# Matching an antibody Fv to the mixed surface of a TIGR01244 family phosphatase

A surface that mixes charged, polar and nonpolar groups poses a difficult chemical problem: a binder must cover the nonpolar patches while replacing the water it strips from their polar neighbours. The site studied here, on a TIGR01244 family phosphatase from Oceanospirillales, was of this kind, with arginines, glutamates and prolines in loops beside a helical face. Every verdict on binding below was computed from modelled structures, and neither structures nor outcomes were measured.

Target sequence: MKYQALSPRYAVAPQIEPQDVTTIKSDGFSIVICNRPDGEVDGQPSADSIRAACEEAGLTFEFCPMTGPNADPADVARLRELLQGESKIFAYCRTGNRSSVFYQLAQE

Starting antibody Fv: VH: QVQLVQSGSELKKPGASVKVSCKASGYTFTSSIMHWVRQAPGQGLEWMGWINTYDGDPTYADDFKGRFVFSLDTSVSTAYLQISSLKAEDTAVYYCARLSGSTLQFAYWGQGTLVTVSS VL: DIVMTQSPLSLPVTPGEPASISCKSSQSDLADFDGVSLLAWYLQKPGQSPQLLIYWADKRASGVPDRFSGSGSGTDFTLKISRVEAEDVGVYYCKQGVLFTAFGQGTKLEIK

Folding the sequences together gives this model.
């Protein structure tokens, strides 16, 4: 599974599968963020299937869907809060691009 | 309001080192990424990479892995670009730049620092 | 890696006439942003730092005159100046991407 670190505590990735969550945990991440709305393409794993895998592995899951380059202000505020802590965050969407924009929005 | 003020021009010999500074004001320095952009004389803009200002973790574009080092002093809201083993081809203007959240583009630029490397 | 290709690289213009600059990207970002292209145009006037003109392909940055307009989507983009003025002289760059990004080669606009 391939991902790109933007900082020591924030990484972005394309769409993951539920079975990827064990690798995410073993790499030291404790929070998973989904920036991808459900149903963008056929066969897309649902956010709830990833949430379930995260919960089984003891990871926190945050659903922060983005359809464009904007995010819900509450979701951005939540990411700012998480970035103040020590947890490693793994954010995904279709390609990682929305997850990288999400990080940039939290820098304001 | 947001300002990026860079250190003055430098004249260096090949093999020396240089450290360019970029002092930020008008925002929370540790909550933003600082980018560096190079422009050789008569040439276009080249993105060099960025540094996370919270923890100092740098990311370099492929052509800038090696002699180019990004660093910080958060106590004075300042980012640094250090170039070691200077070569004549390092002669360029070096800019610091910051994205804005409203545009997701480089809305804020330093004034540039000319580094000249010659015998 | 993103590769941005601009044309023309040199653009002499008579004052008061329109100008058009093309930018082509090696890849599209439309699928990630609900049909929004994160494409920017910058102007670097002689002796100055670059300044943002256009963001998201067609939106003017604050303070940019309405004679500047951007258009296009996917991989093909255009900057237009409806009536070139003397203060428009400089080098125009397109850029795609946010944190991992690339500039075009630049288009030098001159008054002839």
């Amino acid at each position: 599974m391939k991902y790109q670190a933007l900082s020591p505590r924030y990484a972005v990735a394309p769409q993951i599968e539920p079975q990827d969550v064990t690798t995410i945990k073993s790499d030291g991440f404790s929070i998973v963020i989904c920036n991808r709305p459900d149903g963008e393409v056929d066969g897309q794993p649902s956010a709830d299937s990833i949430r379930a895998a995260c919960e089984e592995a003891g990871l926190t899951f945050e659903f922060c869907p983005m359809t464009g380059p904007n995010a819900d202000p509450a979701d951005v505020a939540r990411l700012r809060e998480l970035l103040q802590g020590e947890s490693k965050i793994f954010a995904y969407c279709r390609t990682g691009n929305r997850s990288s924009v999400f990080y940039q929005l939290a820098q304001e | 309001q947001v300002q990026l003020v860079q250190s003055g021009s430098e004249l260096k010999k090949p093999g020396a080192s240089v450290k360019v500074s970029c002092k930020a004001s008008g925002y929370t320095f540790t909550s933003s990424i600082m980018h560096w952009v190079r422009q050789a004389p008569g040439q276009g803009l080249e993105w060099m990479g960025w540094i996370n200002t919270y923890d100092g973790d740098p990311t370099y574009a492929d052509d800038f892995k090696g002699r180019f080092v990004f660093s910080l002093d958060t106590s004075v809201s300042t980012a640094y670009l250090q170039i070691s083993s200077l070569k004549a081809e390092d002669t360029a203007v070096y800019y610091c730049a910051r994205l804005s959240g409203s545009t997701l583009q480089f809305a804020y630029w330093g004034q540039g620092t000319l580094v000249t490397v010659s015998s | 890696d993103i590769v941005m290709t601009q044309s023309p690289l040199s653009l002499p213009v008579t004052p008061g006439e329109p100008a058009s600059i093309s930018c082509k990207s090696s890849q599209s970002d439309l699928a990630d942003f609900d049909g929004v292209s994160l494409l920017a145009w910058y102007l670097q006037k002689p002796g100055q730092s670059p300044q943002l003109l256009i963001y998201w392909a067609d939106k003017r940055a604050s303070g940019v005159p309405d004679r500047f307009s951007g258009s296009g989507s996917g991989t093909d983009f255009t900057l237009k100046i409806s009536r070139v003025e003397a203060e428009d002289v400089g080098v125009y760059y397109c850029k795609q991407g946010v944190l991992f990004t690339a500039f075009g080669q630049g288009t030098k606009l001159e008054i002839k």

Residues were numbered sequentially along each chain, without an antibody numbering scheme. In the starting model, the heavy chain contacted target Leu6 to Pro8 and several residues from Val101 to Glu108. The light chain's first loop, CDR-L1, lay against target Thr67 to Pro69 and the region from Arg94 to Arg98. Each mutant was made from, and compared with, the best design so far, termed the working design.

## 1. Heavy N52E and Y54R

In CDR-H2, heavy Asn52 rested against target Ser7 and hydrogen-bonded to Tyr103, while heavy Tyr54 grazed target Arg9 and Gln84. The double mutant outperformed the starting design in silico and became the working design. Heavy Glu52 only brushed target Ser7 and Tyr103, and heavy Arg54 sat near the similarly charged target Arg9. These contacts did not explain the gain, and neither mutation could be credited alone.

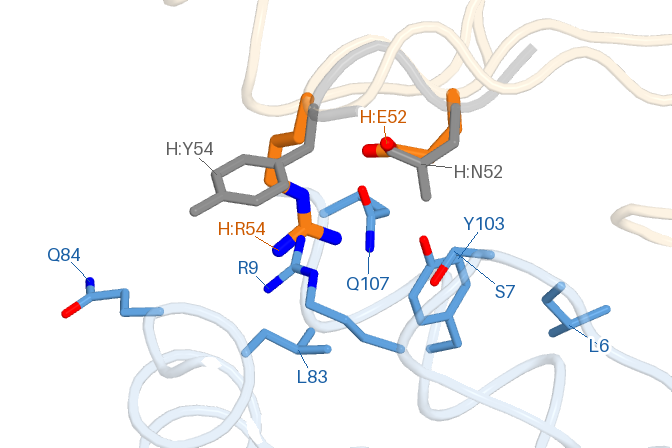
Heavy N52E and Y54R, with old side chains in gray, new ones in orange and target residues, including Ser7, Arg9 and Tyr103, in blue. These views use one predicted model apiece and draw its polar contacts as dashes; the description keeps to bonds found in a majority of the models.

## 2. Heavy S32H

Heavy Ser32, in CDR-H1, made marginal contact with target Gln107. Histidine here was predicted to diminish binding sharply and was discarded. No reliable pose emerged, possibly because the ring needed more room than the position offered.

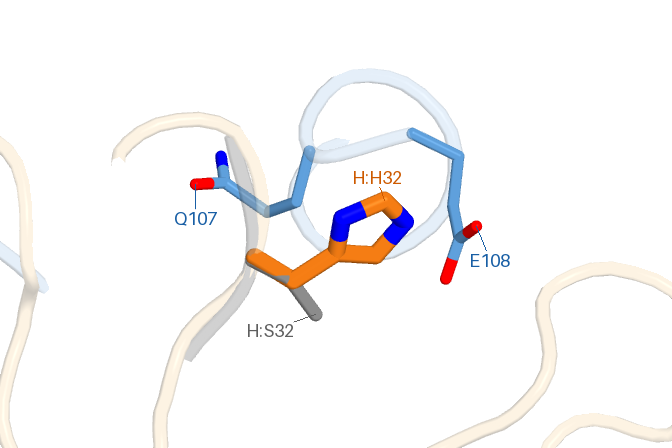
Heavy S32H laid onto the earlier pose, beside target Gln107 and Glu108.

## 3. Heavy E52D

This mutation shortened heavy Glu52, which skimmed target Ser7 and Tyr103, by one methylene group. The mutant underperformed badly in silico, so glutamate stayed. Heavy Asp52 instead lay loosely against target Met1, Lys2 and Tyr3. Length alone was an unlikely explanation, since the similarly short asparagine had reached target Tyr103; the placement of the charge may have mattered.

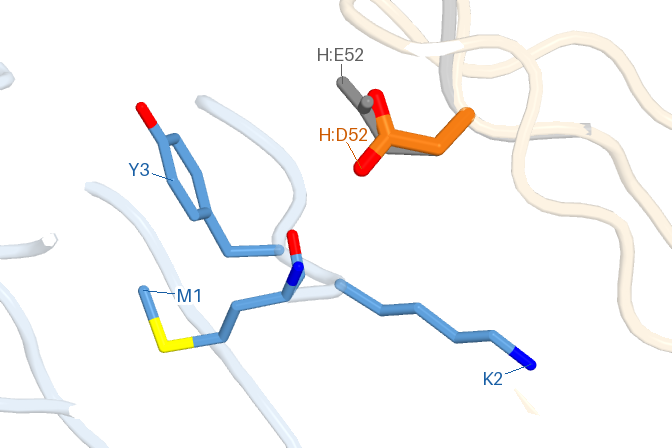
Heavy E52D near target Met1, Lys2 and Tyr3, with the old binder laid onto the new pose.

## 4. Heavy I33S

Heavy Ile33, in CDR-H1, lay against target Tyr103. Its replacement by serine was predicted to destabilize the complex greatly and was not kept. The antibody shifted, and heavy Ser33 formed hydrogen bonds with target Gln4, while other contacts arose with target Lys2, Pro14 and Asn97. These apparently could not replace nonpolar packing against the tyrosine.

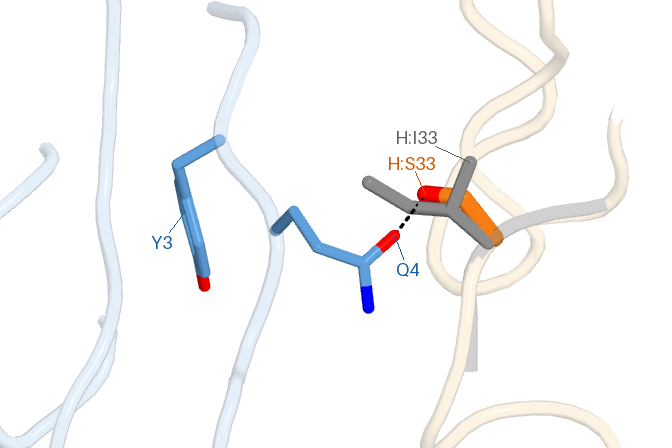
Heavy I33S near target Tyr3 and Gln4, with the old binder laid onto the new pose.

## 5. Heavy D57P and light L38S

Both original residues leaned on target prolines, heavy Asp57 on Pro8 and light Leu38 on Pro69. A large predicted loss of binding left the working design unchanged. The mutant could not be placed with confidence. Proline may have constrained the CDR-H2 backbone, or serine may have removed useful nonpolar surface from CDR-L1, but the effects were not separated.

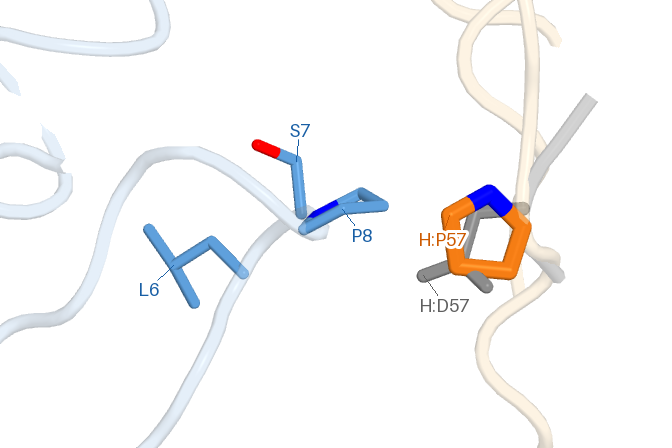
Heavy D57P laid onto the earlier pose, beside target Leu6, Ser7 and Pro8.

## 6. Heavy R54Y and light D34T

Heavy Arg54, near target Arg9, reverted to tyrosine, and threonine replaced light Asp34, which touched target Thr67 and shared a backbone hydrogen bond with it. In silico, the pair underperformed by a wide margin and was dropped. The binding geometry became uncertain. Arginine may have been useful despite its positive neighbour, or the branched threonine may have disturbed the backbone pairing.

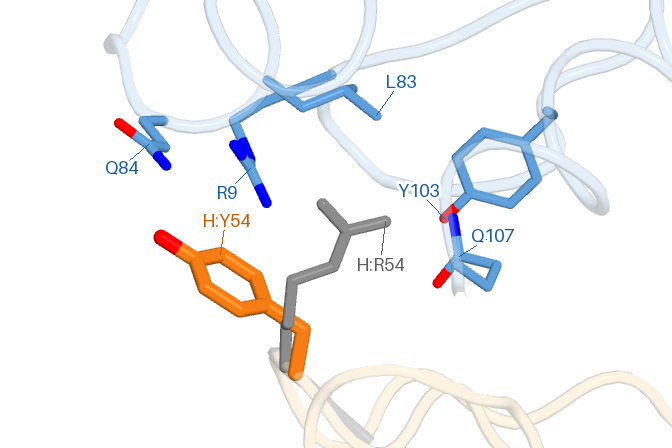
Heavy R54Y laid onto the earlier pose, among target residues including Arg9, Leu83 and Gln84.

## 7. Heavy S31E

Heavy Ser31, in CDR-H1, lay just within reach of target Gln107 and Glu108. Glutamate left predicted binding essentially unchanged and was not adopted. In a shifted pose it grazed target Gln4 and Ala5, while light Phe33 lost contact with target Arg98 and Val101. The contacts did not show why this rearrangement cost so little.

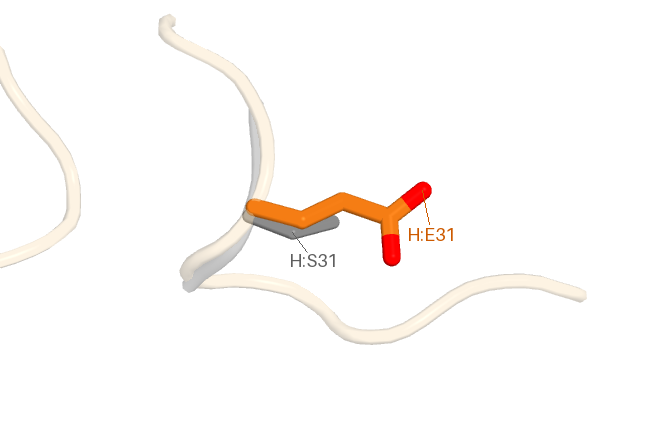
Heavy S31E, with the old binder laid onto the new pose and no target residue close enough to draw.

## 8. Heavy L99P and light D32N

Heavy Leu99, in CDR-H3, rested on target Gln104. Light Asp32 formed a salt bridge with target Arg94, hydrogen bonds to Thr95 and Asn97, and a backbone hydrogen bond to Arg98. Together the mutations were predicted to destabilize the complex, and neither was retained.

The pose moved, bringing heavy Pro99 against target Gln4 and leaving light Asn32 only a glancing contact with target Arg94. Light Asp34 took over the salt bridge, but light Phe33 left target Arg98 and Val101. Loss of the aspartate's polar network was a plausible cause, although the proline may have contributed.

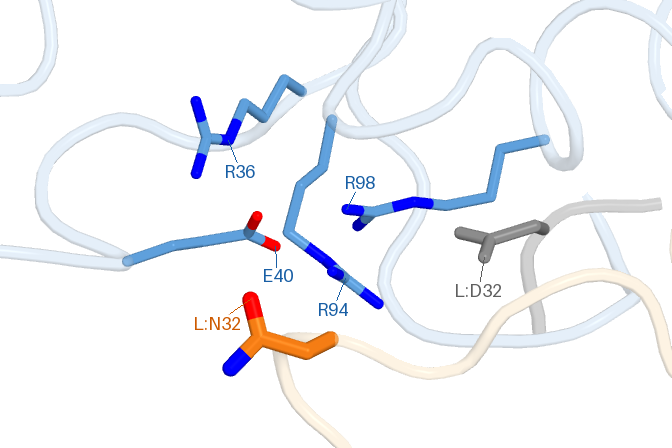
Light D32N with target Arg36, Glu40, Arg94 and Arg98, the old binder laid onto the new pose.

## 9. Light D32E and L99R

Light Asp32, the partner of target Arg94, was lengthened, and arginine replaced light Leu99, a CDR-L3 residue then touching target Ser100. The combination was predicted to diminish binding severely and was set aside. No dependable pose was found. Glutamate may have overreached a closely fitted polar site, or arginine may have been too large and charged to replace leucine.

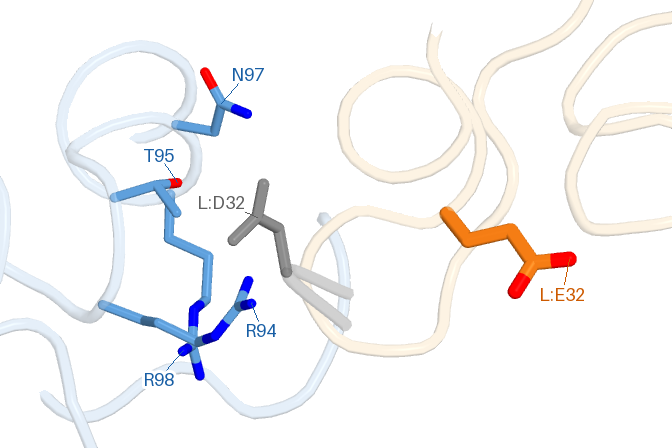
Light D32E laid onto the earlier pose, beside target Arg94, Thr95, Asn97 and Arg98.

## 10. Light A31E

In the working design, light Ala31 of CDR-L1 scarcely reached target Arg94. Glutamate was predicted to boost binding and was carried forward. The longer side chain lay against that arginine and formed a salt bridge, which probably explained the gain: a guanidinium group can engage more than one carboxylate.

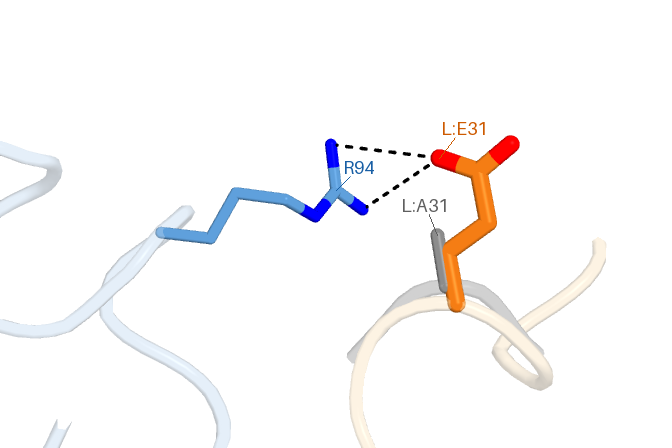
Light A31E beside target Arg94.

## 11. Heavy S100R and light L38R

Arginines replaced heavy Ser100, which brushed target Glu108 from CDR-H3, and light Leu38, which covered target Pro69. This mutant strongly underperformed in silico and was discarded. It gave no trustworthy pose. Both mutants lacking light Leu38 had now fared poorly, consistent with a nonpolar preference there, although each carried a second mutation.

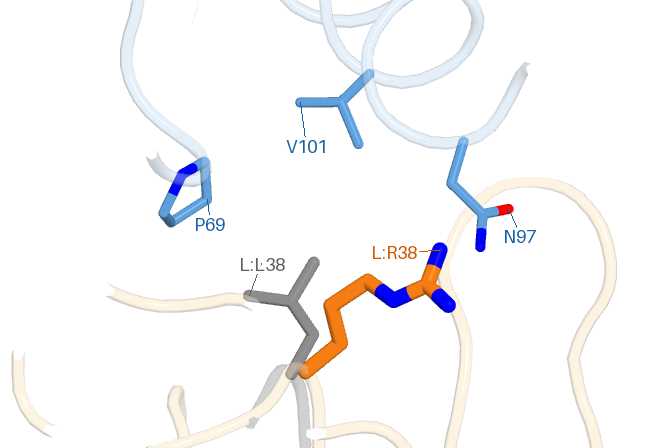
Light L38R laid onto the earlier pose, beside target Pro69, Asn97 and Val101.

## 12. Heavy D57E

Heavy Asp57, which sat against target Pro8, was extended without a change of charge. The mutation was predicted to diminish binding, so aspartate remained. Glutamate still touched the proline, but heavy Asp55 lost a salt bridge to target Arg9, and heavy Glu52 exchanged packing against target Ser7 for a hydrogen bond to Tyr103. The extra length seemed to unsettle neighbouring CDR-H2 contacts.

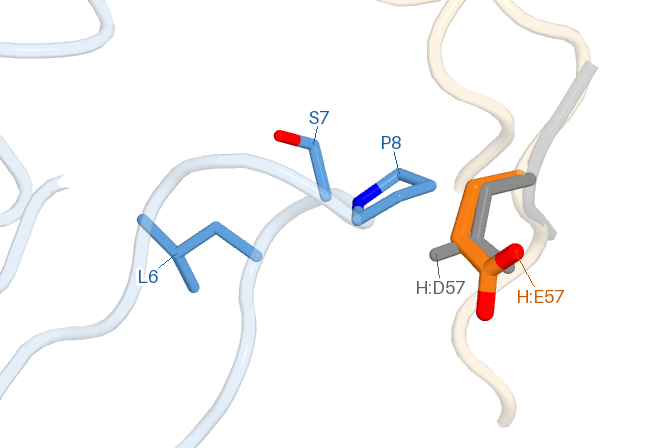
Heavy D57E beside target Leu6, Ser7 and Pro8.

## 13. Light D32N

Light Asp32, bonded to target Arg94, Thr95, Asn97 and Arg98, was now changed to its neutral amide alone. The mutant underperformed in silico and was not kept. The antibody adopted a different pose, in which asparagine had no consistent target contact. Because the two side chains are similar in size, the result pointed to a role for the negative charge.

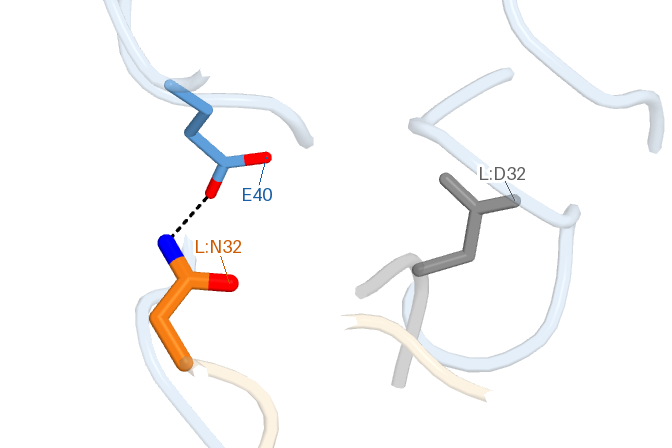
Light D32N with target Glu40, the old binder laid onto the new pose.

## 14. Heavy S31R

Arginine replaced heavy Ser31, which lay at the fringe of target Gln107 and Glu108. This mutation was predicted to stabilize the complex greatly and entered the working design.

Heavy Arg31 packed against target Gln84 and Glu108, hydrogen-bonding to the former and pairing backbone to backbone with the latter. Target Glu108 also gained hydrogen bonds from heavy Thr28 and Arg98, while losing one from heavy Gly101. The new arginine formed no salt bridge, so its benefit probably came from reach and reorganized hydrogen bonding.

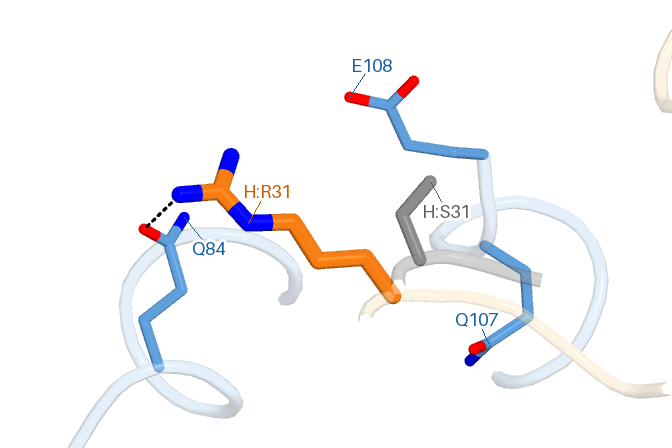
Heavy S31R beside target Gln84, Gln107 and Glu108.

## 15. Light D32K

Lysine reversed the charge of light Asp32 within its network around target Arg94. Predicted binding diminished steeply, and aspartate was retained. The antibody could not be positioned reliably. Repulsion from target Arg94 and Arg98 would explain why reversing the charge cost more than neutralizing it.

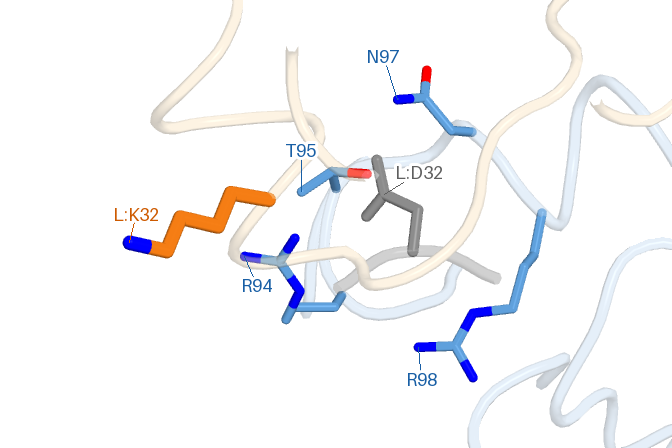
Light D32K laid onto the earlier pose, beside target Arg94, Thr95, Asn97 and Arg98.

## The final design and the preferences of the site

The best design was mutant 14, carrying heavy S31R, N52E and Y54R together with light A31E. It far outperformed the starting design in silico, and its interface was predicted with confidence.

Final sequence: VH: QVQLVQSGSELKKPGASVKVSCKASGYTFTRSIMHWVRQAPGQGLEWMGWIETRDGDPTYADDFKGRFVFSLDTSVSTAYLQISSLKAEDTAVYYCARLSGSTLQFAYWGQGTLVTVSS VL: DIVMTQSPLSLPVTPGEPASISCKSSQSDLEDFDGVSLLAWYLQKPGQSPQLLIYWADKRASGVPDRFSGSGSGTDFTLKISRVEAEDVGVYYCKQGVLFTAFGQGTKLEIK

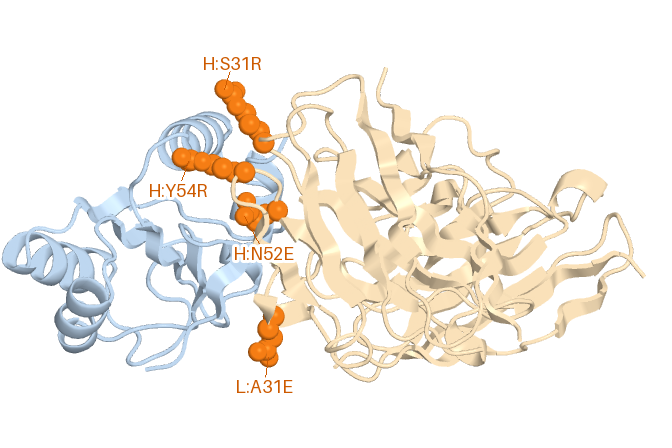
The final complex, with the target in pale blue, the binder in pale orange and side chains that differ from the start as orange spheres.

In this model, heavy Arg54 remained near target Arg9 but also formed a salt bridge with target Glu86 and hydrogen bonds to the backbones of Leu83 and Gly85, which may have offset the repulsion.

Overall, the predictions favored acidic residues facing target Arg94: aspartate at light 32 and glutamate at light 31. They favored arginine at heavy 31, spanning target Gln84 and Glu108, and the combination of Glu52, Arg54 and the short Asp57 in heavy CDR-H2. Nonpolar packing was favored at heavy Ile33, against target Tyr103, and less certainly at light Leu38, against target Pro69. Light Phe33 and Phe100 and heavy Trp50 supplied aromatic contacts but were never varied.

The predictions disfavored neutralizing or reversing the charge at light 32, a bulky ring at heavy 32 and a small polar residue at heavy 33. Even exchanges between aspartate and glutamate were costly at heavy 52 and 57, suggesting that this site required charges to be matched in reach as well as in sign.